# Side-chain changes in an antibody Fv against the CCN1 CTCK domain

The target is the CTCK domain of human CCN family member 1.

Target sequence: CSKTKKSPEPVRFTYAGCLSVKKYRPKYCGSCVDGRCCTPQLTRTVKMRFRCEDGETFSKNVMMIQSCKCNYNCP

Starting Fv, numbered sequentially along each chain (H: heavy, L: light, with target residues unprefixed): VH: QVQLVQSGAEVKKPGASVKVSCKAFGYTLTNILIHWVRQAPGQGLEWVGWIDPQDGDTNYAQKFQGRVTMTRDTSISTAYMELSRLRSDDTAVYYCARFVIVEPYFDIWGQGTMVTVSS VL: DIQMTQSPSSVSASVGDRVTIACRASESVDIFLNWYQQRPGKAPQLLIYAASTLYSGVPSRFSGSGSGTDFTLTINSLQPEDFATYYCQQNYKRRVTFGGGTKLEIK

Structure prediction before any mutation:
Amino acid sequence: CSKTKKSPEPVRFTYAGCLSVKKYRPKYCGSCVDGRCCTPQLTRTVKMRFRCEDGETFSKNVMMIQSCKCNYNCP
Amino acid sequence: QVQLVQSGAEVKKPGASVKVSCKAFGYTLTNILIHWVRQAPGQGLEWVGWIDPQDGDTNYAQKFQGRVTMTRDTSISTAYMELSRLRSDDTAVYYCARFVIVEPYFDIWGQGTMVTVSS
Amino acid sequence: DIQMTQSPSSVSASVGDRVTIACRASESVDIFLNWYQQRPGKAPQLLIYAASTLYSGVPSRFSGSGSGTDFTLTINSLQPEDFATYYCQQNYKRRVTFGGGTKLEIK
Repeated sequence: CSKTKKSPEPVRFTYAGCLSVKKYRPKYCGSCVDGRCCTPQLTRTVKMRFRCEDGETFSKNVMMIQSCKCNYNCP
Repeated sequence: QVQLVQSGAEVKKPGASVKVSCKAFGYTLTNILIHWVRQAPGQGLEWVGWIDPQDGDTNYAQKFQGRVTMTRDTSISTAYMELSRLRSDDTAVYYCARFVIVEPYFDIWGQGTMVTVSS
Repeated sequence: DIQMTQSPSSVSASVGDRVTIACRASESVDIFLNWYQQRPGKAPQLLIYAASTLYSGVPSRFSGSGSGTDFTLTINSLQPEDFATYYCQQNYKRRVTFGGGTKLEIK
């Protein structure tokens, strides 16, 4: 089961037309071979800085998946 | 499967307010914006605004500034759009849509809520 | 706000035809341009994002191209289920805007 997957290359996050200053390789939940739901198990919050085209910057808390697990009850 | 399910159709008189709900099902609630888009009968799509469910931050189209309020209740995974001082030209289907932060597009849309404003 | 102009506003075509729809932005949106299909009575559905990337599950007869201000959506070998209205949408600026739509009618 490929429960937890990681982006193959670094990407910038977007927020309302603004781009993260740094690139990240986010993890995401894949699938379970037995048909159960694959959902986040552990997460952490990253304070990301974003830059808009007009030069304005701001920070937002972005939840980053650390691991996923298979569950019988889908949310 | 990610779903957005909206509240039912509303009929209102001019001057009244309407509050449309948009409930998220599945594991959709992180790293997204909820946008509201309306469509008058026979017309195109018109962006109303967005809300960030995590912190409640909002951004409204200039046309709706002062008349629209977007809120959310994270305990029940629901976003709301309230439009006040309704006019007949506010008659439209109102959609909520998920906007994914990493790849910015509307991949999941609610089914739409018809709001009719007539005297 | 960035104005998005679609042309034509409507088009009639036969099954099997190739159709192209244009979308022009009033200022550069880089590649931050999406295409949606809306069938009568239904919510819009994503077809193409980032100007040219097909969304998962979209038939390969759909393609997009362009960058900056000029974009096209192409449908090769038109099918009966492609009868719909098509919208472009920019997400380059903080405020989202849509094109006026192109209604595709099957003869």

All structures and binding effects here are computed predictions and may be mistaken.

## 1. H:V102G+L:Y92R

With H:V102G+L:Y92R, predicted binding is stronger than for the starting design. In CDR-H3, H:Val102 rests against Phe13, whereas glycine makes a backbone-to-backbone hydrogen bond with Thr14, perhaps because it lets the loop approach more closely. In CDR-L3, L:Arg92 keeps the tyrosine's contact with Glu53 and brings a complementary positive charge. Either change could be responsible. Both carry forward into the reference, meaning the best design so far, on which each step is built and judged.

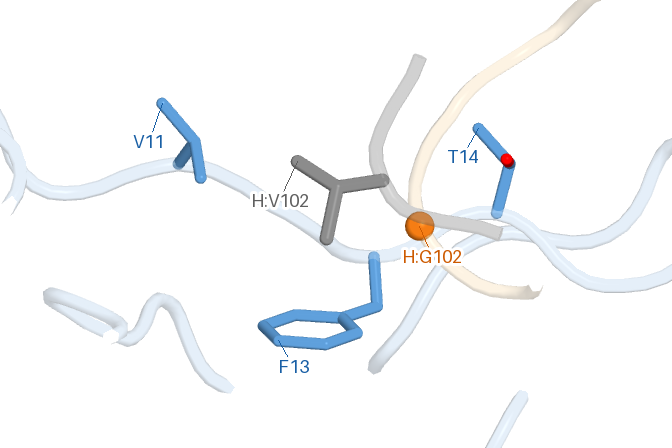
H:V102G, with the old side chain in gray, the new residue in orange and target Val11, Phe13 and Thr14 in blue. The close-ups each come from a single predicted structure, whose polar contacts are dashed; the discussion ignores those that don't recur across predictions.

## 2. H:D57E

H:D57E leaves predicted binding about the same. Aspartate and glutamate at this CDR-H2 position both form a salt bridge with Lys60, so the extra methylene seems to add little. Elsewhere, CDR-L3 gains hydrogen bonds to the backbone of Ala16 and Gly17, while H:Leu33 loses contact with Ala16 and L:Phe32 with Leu19. The reference keeps aspartate.

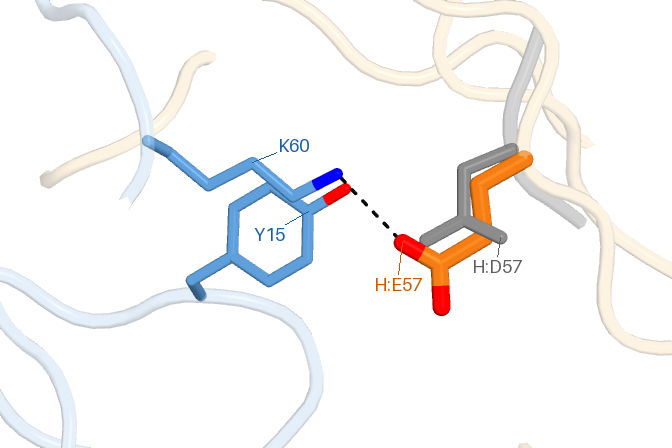
H:D57E with target Tyr15 and Lys60.

## 3. H:E103L

Predicted binding holds steady with H:E103L. The CDR-H3 glutamate only grazes Thr14, and leucine likewise just brushes Thr14 and Tyr28. A hydrophobic side chain pays off when it is buried, and this one probably covers too little of the target to matter. The change is not kept.

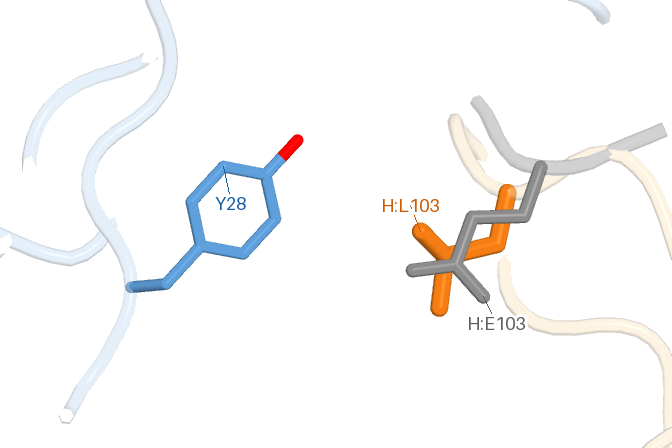
H:E103L beside target Tyr28.

## 4. H:Q54Y+L:K93H

The pair H:Q54Y+L:K93H makes no real difference to predicted binding. In CDR-H2, H:Gln54 hydrogen bonds to the backbone of Asn61, while tyrosine simply lies against that residue. In CDR-L3, histidine still touches Glu53 but lacks the lysine's salt bridge.

H:Asp52 also loses its salt bridge with Lys60, although H:Thr30 settles against Met63 and the H:Glu103 backbone bonds to Thr14. The gains and losses may cancel, and the reference stands.

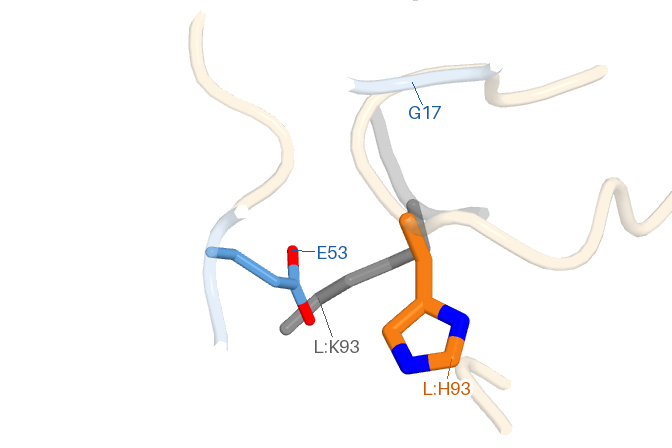
L:K93H with target Gly17 and Glu53.

## 5. H:L29F

H:L29F makes predicted binding far weaker. H:Leu29 in CDR-H1 has no consistent target contact, and the variant cannot be placed on the target reliably, so contacts do not explain the drop. This position often points into the antibody and supports the loop. A bulkier ring there might displace neighbors such as H:Asn31, which does touch the target. Leucine stays.

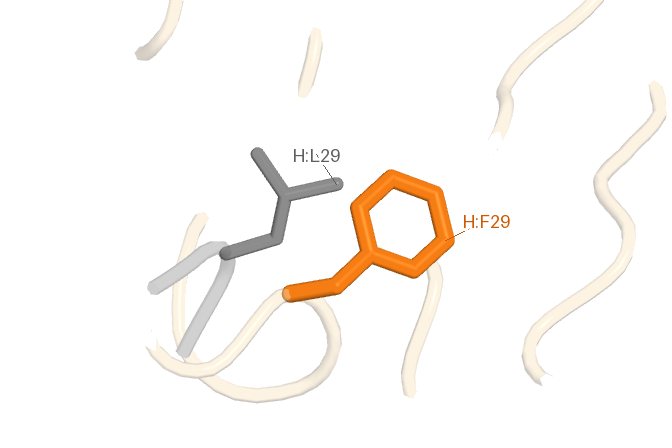
H:L29F, with no target residue near enough to be drawn.

## 6. L:K93R

After L:K93R, predicted binding is essentially unchanged. Lysine lies against Glu53 and forms a salt bridge with it, whereas arginine here only skims Ala16, Gly17 and Glu53. Next door, L:Arg94 gains a backbone hydrogen bond with Ala16, and L:Glu27 no longer sits near the like-charged Glu53. Either these shifts compensate or the salt bridge is worth little. The reference retains lysine.

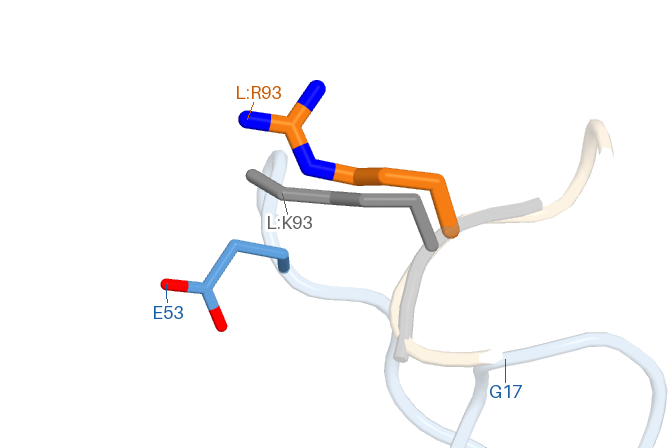
L:K93R near target Gly17 and Glu53.

## 7. H:Q54N+H:G102N+L:K93F

Combining H:Q54N+H:G102N+L:K93F gives predicted binding level with the reference. The shorter H:Asn54 loses the hydrogen bond to Asn61, and L:Phe93 touches Glu53 with no charge to pair with it. H:Asn102 keeps the backbone bond with Thr14, adds another hydrogen bond there and contacts Phe13. Glycine is therefore not the only residue that permits this backbone pairing. None of these changes carries forward.

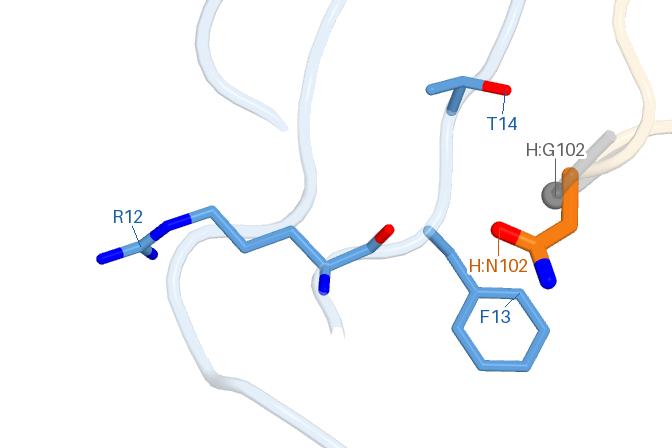
H:G102N with target Arg12, Phe13 and Thr14.

## 8. H:N31L+H:Q54L+L:K93Y

Predicted binding is much weaker with H:N31L+H:Q54L+L:K93Y. No dependable bound structure emerges, so only the old contacts offer clues. H:Asn31 nestles against Val62 and Met63 and hydrogen bonds to the Met63 backbone, while H:Gln54 bonds to the Asn61 backbone on the same strand. Leucine side chains can make neither bond, and tyrosine cannot replace the salt bridge to Glu53.

Steps 4 and 7 tolerate other residues at H:54 and L:93, which makes H:N31L the main suspect, though it is not tested alone. The reference is unchanged.

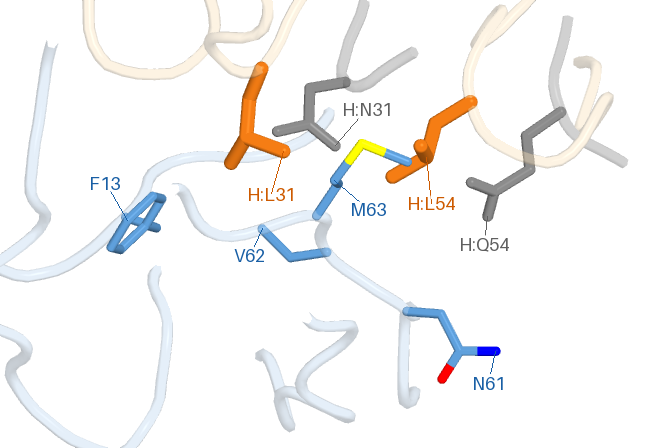
H:N31L+H:Q54L with target Phe13, Asn61, Val62 and Met63.

## 9. H:T30V+H:W50Y+L:K93R

H:T30V+H:W50Y+L:K93R yields slightly stronger predicted binding. In CDR-H1, H:Thr30 hardly reaches Met63, while valine, with a methyl in place of the hydroxyl, sits against that nonpolar side chain. In CDR-H2, H:Tyr50 keeps the tryptophan's contact with Ala16 but gives up Tyr15. L:Arg93 preserves the Glu53 salt bridge this time.

H:Phe99 and the H:Glu103 backbone also pick up contacts with Thr14. The better match to Met63 is a plausible contributor, but the small gain cannot be assigned to one change. All three enter the reference.

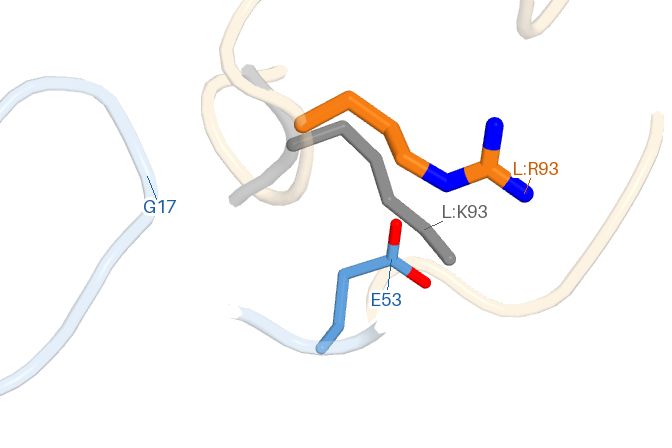
L:K93R shown alongside target Gly17 and Glu53.

## 10. H:D57E+H:F99Y+H:G102F

With H:D57E+H:F99Y+H:G102F, predicted binding becomes far weaker. H:Glu57 still pairs with Lys60 but now lies close to the negatively charged Glu56. In CDR-H3, H:Phe99 leans on Thr14 and Tyr15, whereas tyrosine only grazes Ala16. H:Phe102 reaches Phe13 and Val62 but loses the glycine's backbone bond to Thr14.

Since H:D57E alone is neutral in step 2, extra bulk in CDR-H3 looks the likelier cause, though charge repulsion may add to it. The whole set is dropped.

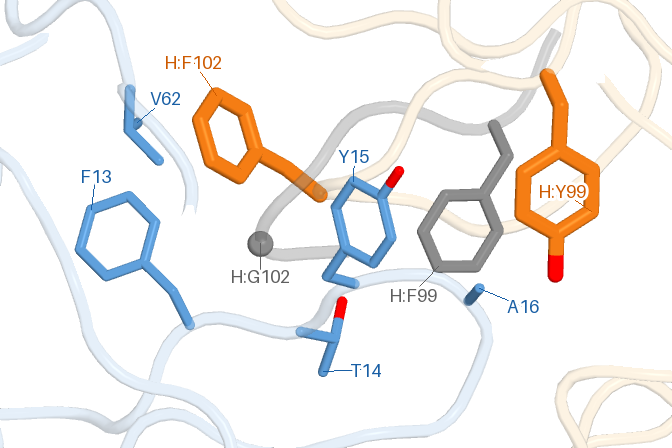
H:G102F+H:F99Y with target Phe13, Thr14, Tyr15, Ala16 and Val62.

## 11. H:F99V

On its own, H:F99V makes predicted binding stronger. The ring's contacts with Thr14 and Tyr15 disappear, and valine makes no lasting contact of its own, so the benefit appears indirect. H:Pro104 now meets Thr14 and L:Arg94 rests on Ala16, although the H:Glu103 backbone bond to Thr14 is lost. A smaller residue near the base of CDR-H3 may let the surrounding loops seat better on this target loop. H:Val99 joins the reference.

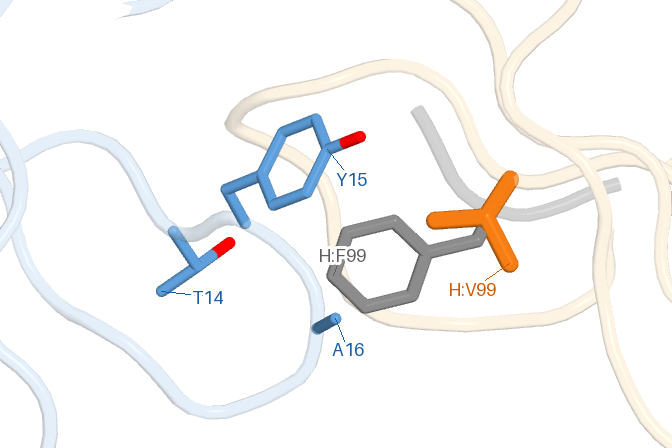
H:F99V with target Thr14, Tyr15 and Ala16.

## 12. H:Y50I+L:F32S+L:N91Q

Predicted binding scarcely moves with H:Y50I+L:F32S+L:N91Q. Isoleucine keeps only a trace of the tyrosine's contact with Ala16. In CDR-L1, serine gives up the phenylalanine's faint contacts with Thr14 and Leu19, and in CDR-L3, glutamine skims Gly17 just as asparagine does.

Elsewhere, L:Arg93 loses its salt bridge, L:Arg94 trades its Ala16 contacts for a salt bridge with Asp54, and H:Tyr27 meets Pro40 and Pro75. Neither replaced ring seems essential in this combination. The reference stays as it is.

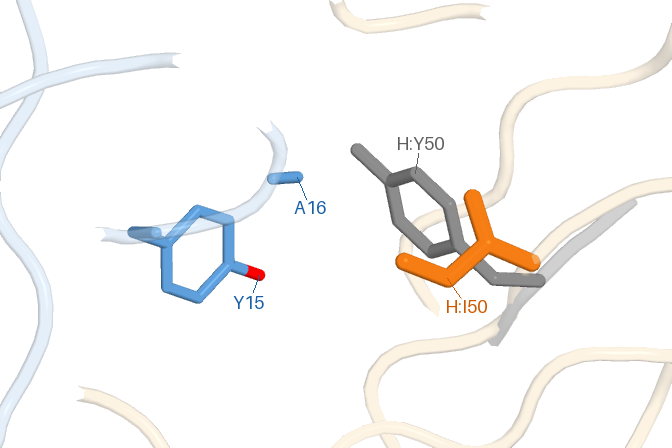
H:Y50I beside target Tyr15 and Ala16.

## 13. L:R93S

L:R93S has no clear effect on predicted binding. The arginine's salt bridge with Glu53 goes, and serine makes only glancing contact with Ala16, Gly17 and Glu53. L:Arg94 also lets go of Ala16 and Phe58. Salt bridges often barely repay the cost of taking water away from their charges, which may be the case here. Arginine remains in the reference.

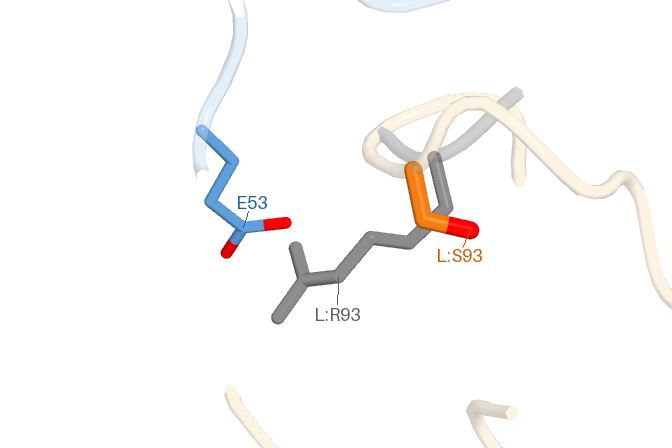
L:R93S with target Glu53.

## 14. H:I101Y

Predicted binding is about equal before and after H:I101Y. This CDR-H3 isoleucine lies against Tyr15, and tyrosine keeps that contact while extending to Val62. There appears to be room for a ring, but the added contact brings no evident benefit. Isoleucine is retained.

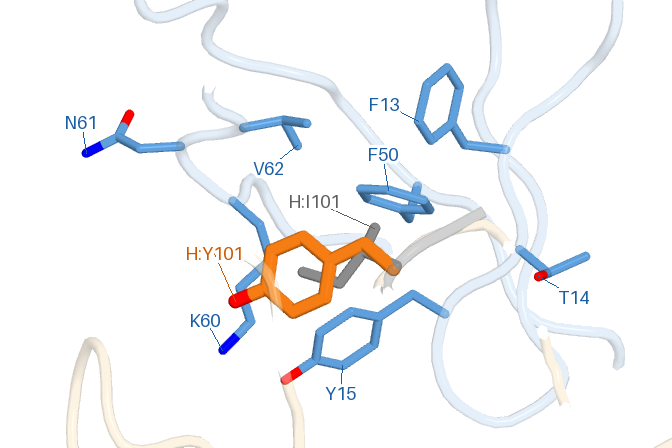
H:I101Y among target Phe13, Thr14, Tyr15, Phe50, Lys60, Asn61 and Val62.

## 15. L:R93D

The charge reversal L:R93D leaves predicted binding much as it is. A salt bridge with Glu53 gives way to two neighboring negative charges. H:Val30 loses Met63 and L:Arg94 loses Ala16, while H:Tyr27 gains Pro75. These contacts would suggest a penalty and do not account for its absence, but the result fits steps 6 and 13 in implying that L:93 contributes little. The change is not adopted.

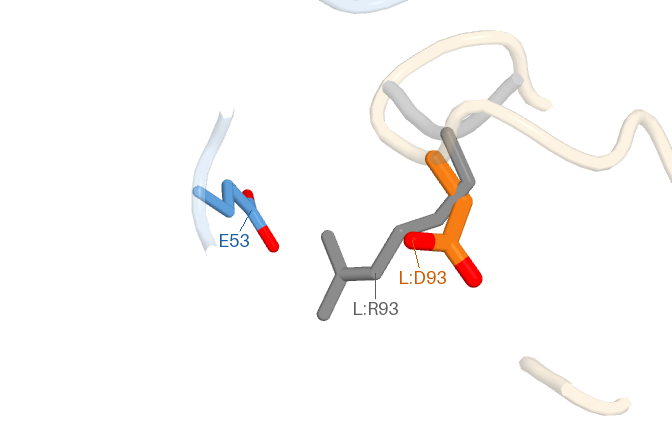
L:R93D next to target Glu53.

## The resulting design and what the predictions favor

The best design is the reference from step 11, carrying H:T30V+H:W50Y+H:F99V+H:V102G+L:Y92R+L:K93R. Its predicted binding is far stronger than the starting design's, and its interface is modelled with moderate confidence.

Final sequence: VH: QVQLVQSGAEVKKPGASVKVSCKAFGYTLVNILIHWVRQAPGQGLEWVGYIDPQDGDTNYAQKFQGRVTMTRDTSISTAYMELSRLRSDDTAVYYCARVVIGEPYFDIWGQGTMVTVSS VL: DIQMTQSPSSVSASVGDRVTIACRASESVDIFLNWYQQRPGKAPQLLIYAASTLYSGVPSRFSGSGSGTDFTLTINSLQPEDFATYYCQQNRRRRVTFGGGTKLEIK

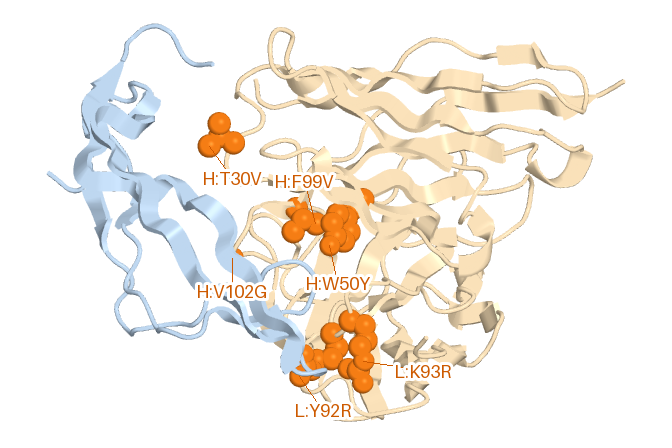
The whole final complex, with the target in pale blue, the binder in pale orange and side chains that differ from the start as orange spheres.

Along the target loop from Thr14 to Ala16, the predictions favor a compact CDR-H3. That means a small side chain such as valine at H:99, the only gain traced to a single change, and a residue at H:102 whose backbone pairs with Thr14, as glycine and asparagine do. H:Leu33, H:Tyr50, H:Ile101 and H:Pro104 supply largely nonpolar surface against this loop.

Along the strand from Lys60 to Met63, the favored design has the acidic H:Asp52, H:Asp55 and H:Asp57 around Lys60, the H:Asn31 amide bonded to the Met63 backbone, and H:Val30 against Met63. In CDR-L3, positive charges meet the target's acids: L:Arg92 pairs with Glu53, and L:Arg94 pairs with Glu56 while touching Ala16, Cys18 and Phe58.

L:93 accepts a wide range of side chains, and H:54, H:101 and H:103 show some latitude. The predictions argue against phenylalanine at H:29 and, less certainly because those changes come in groups, against replacing H:Asn31 with a nonpolar residue or crowding H:99 and H:102 with aromatic rings.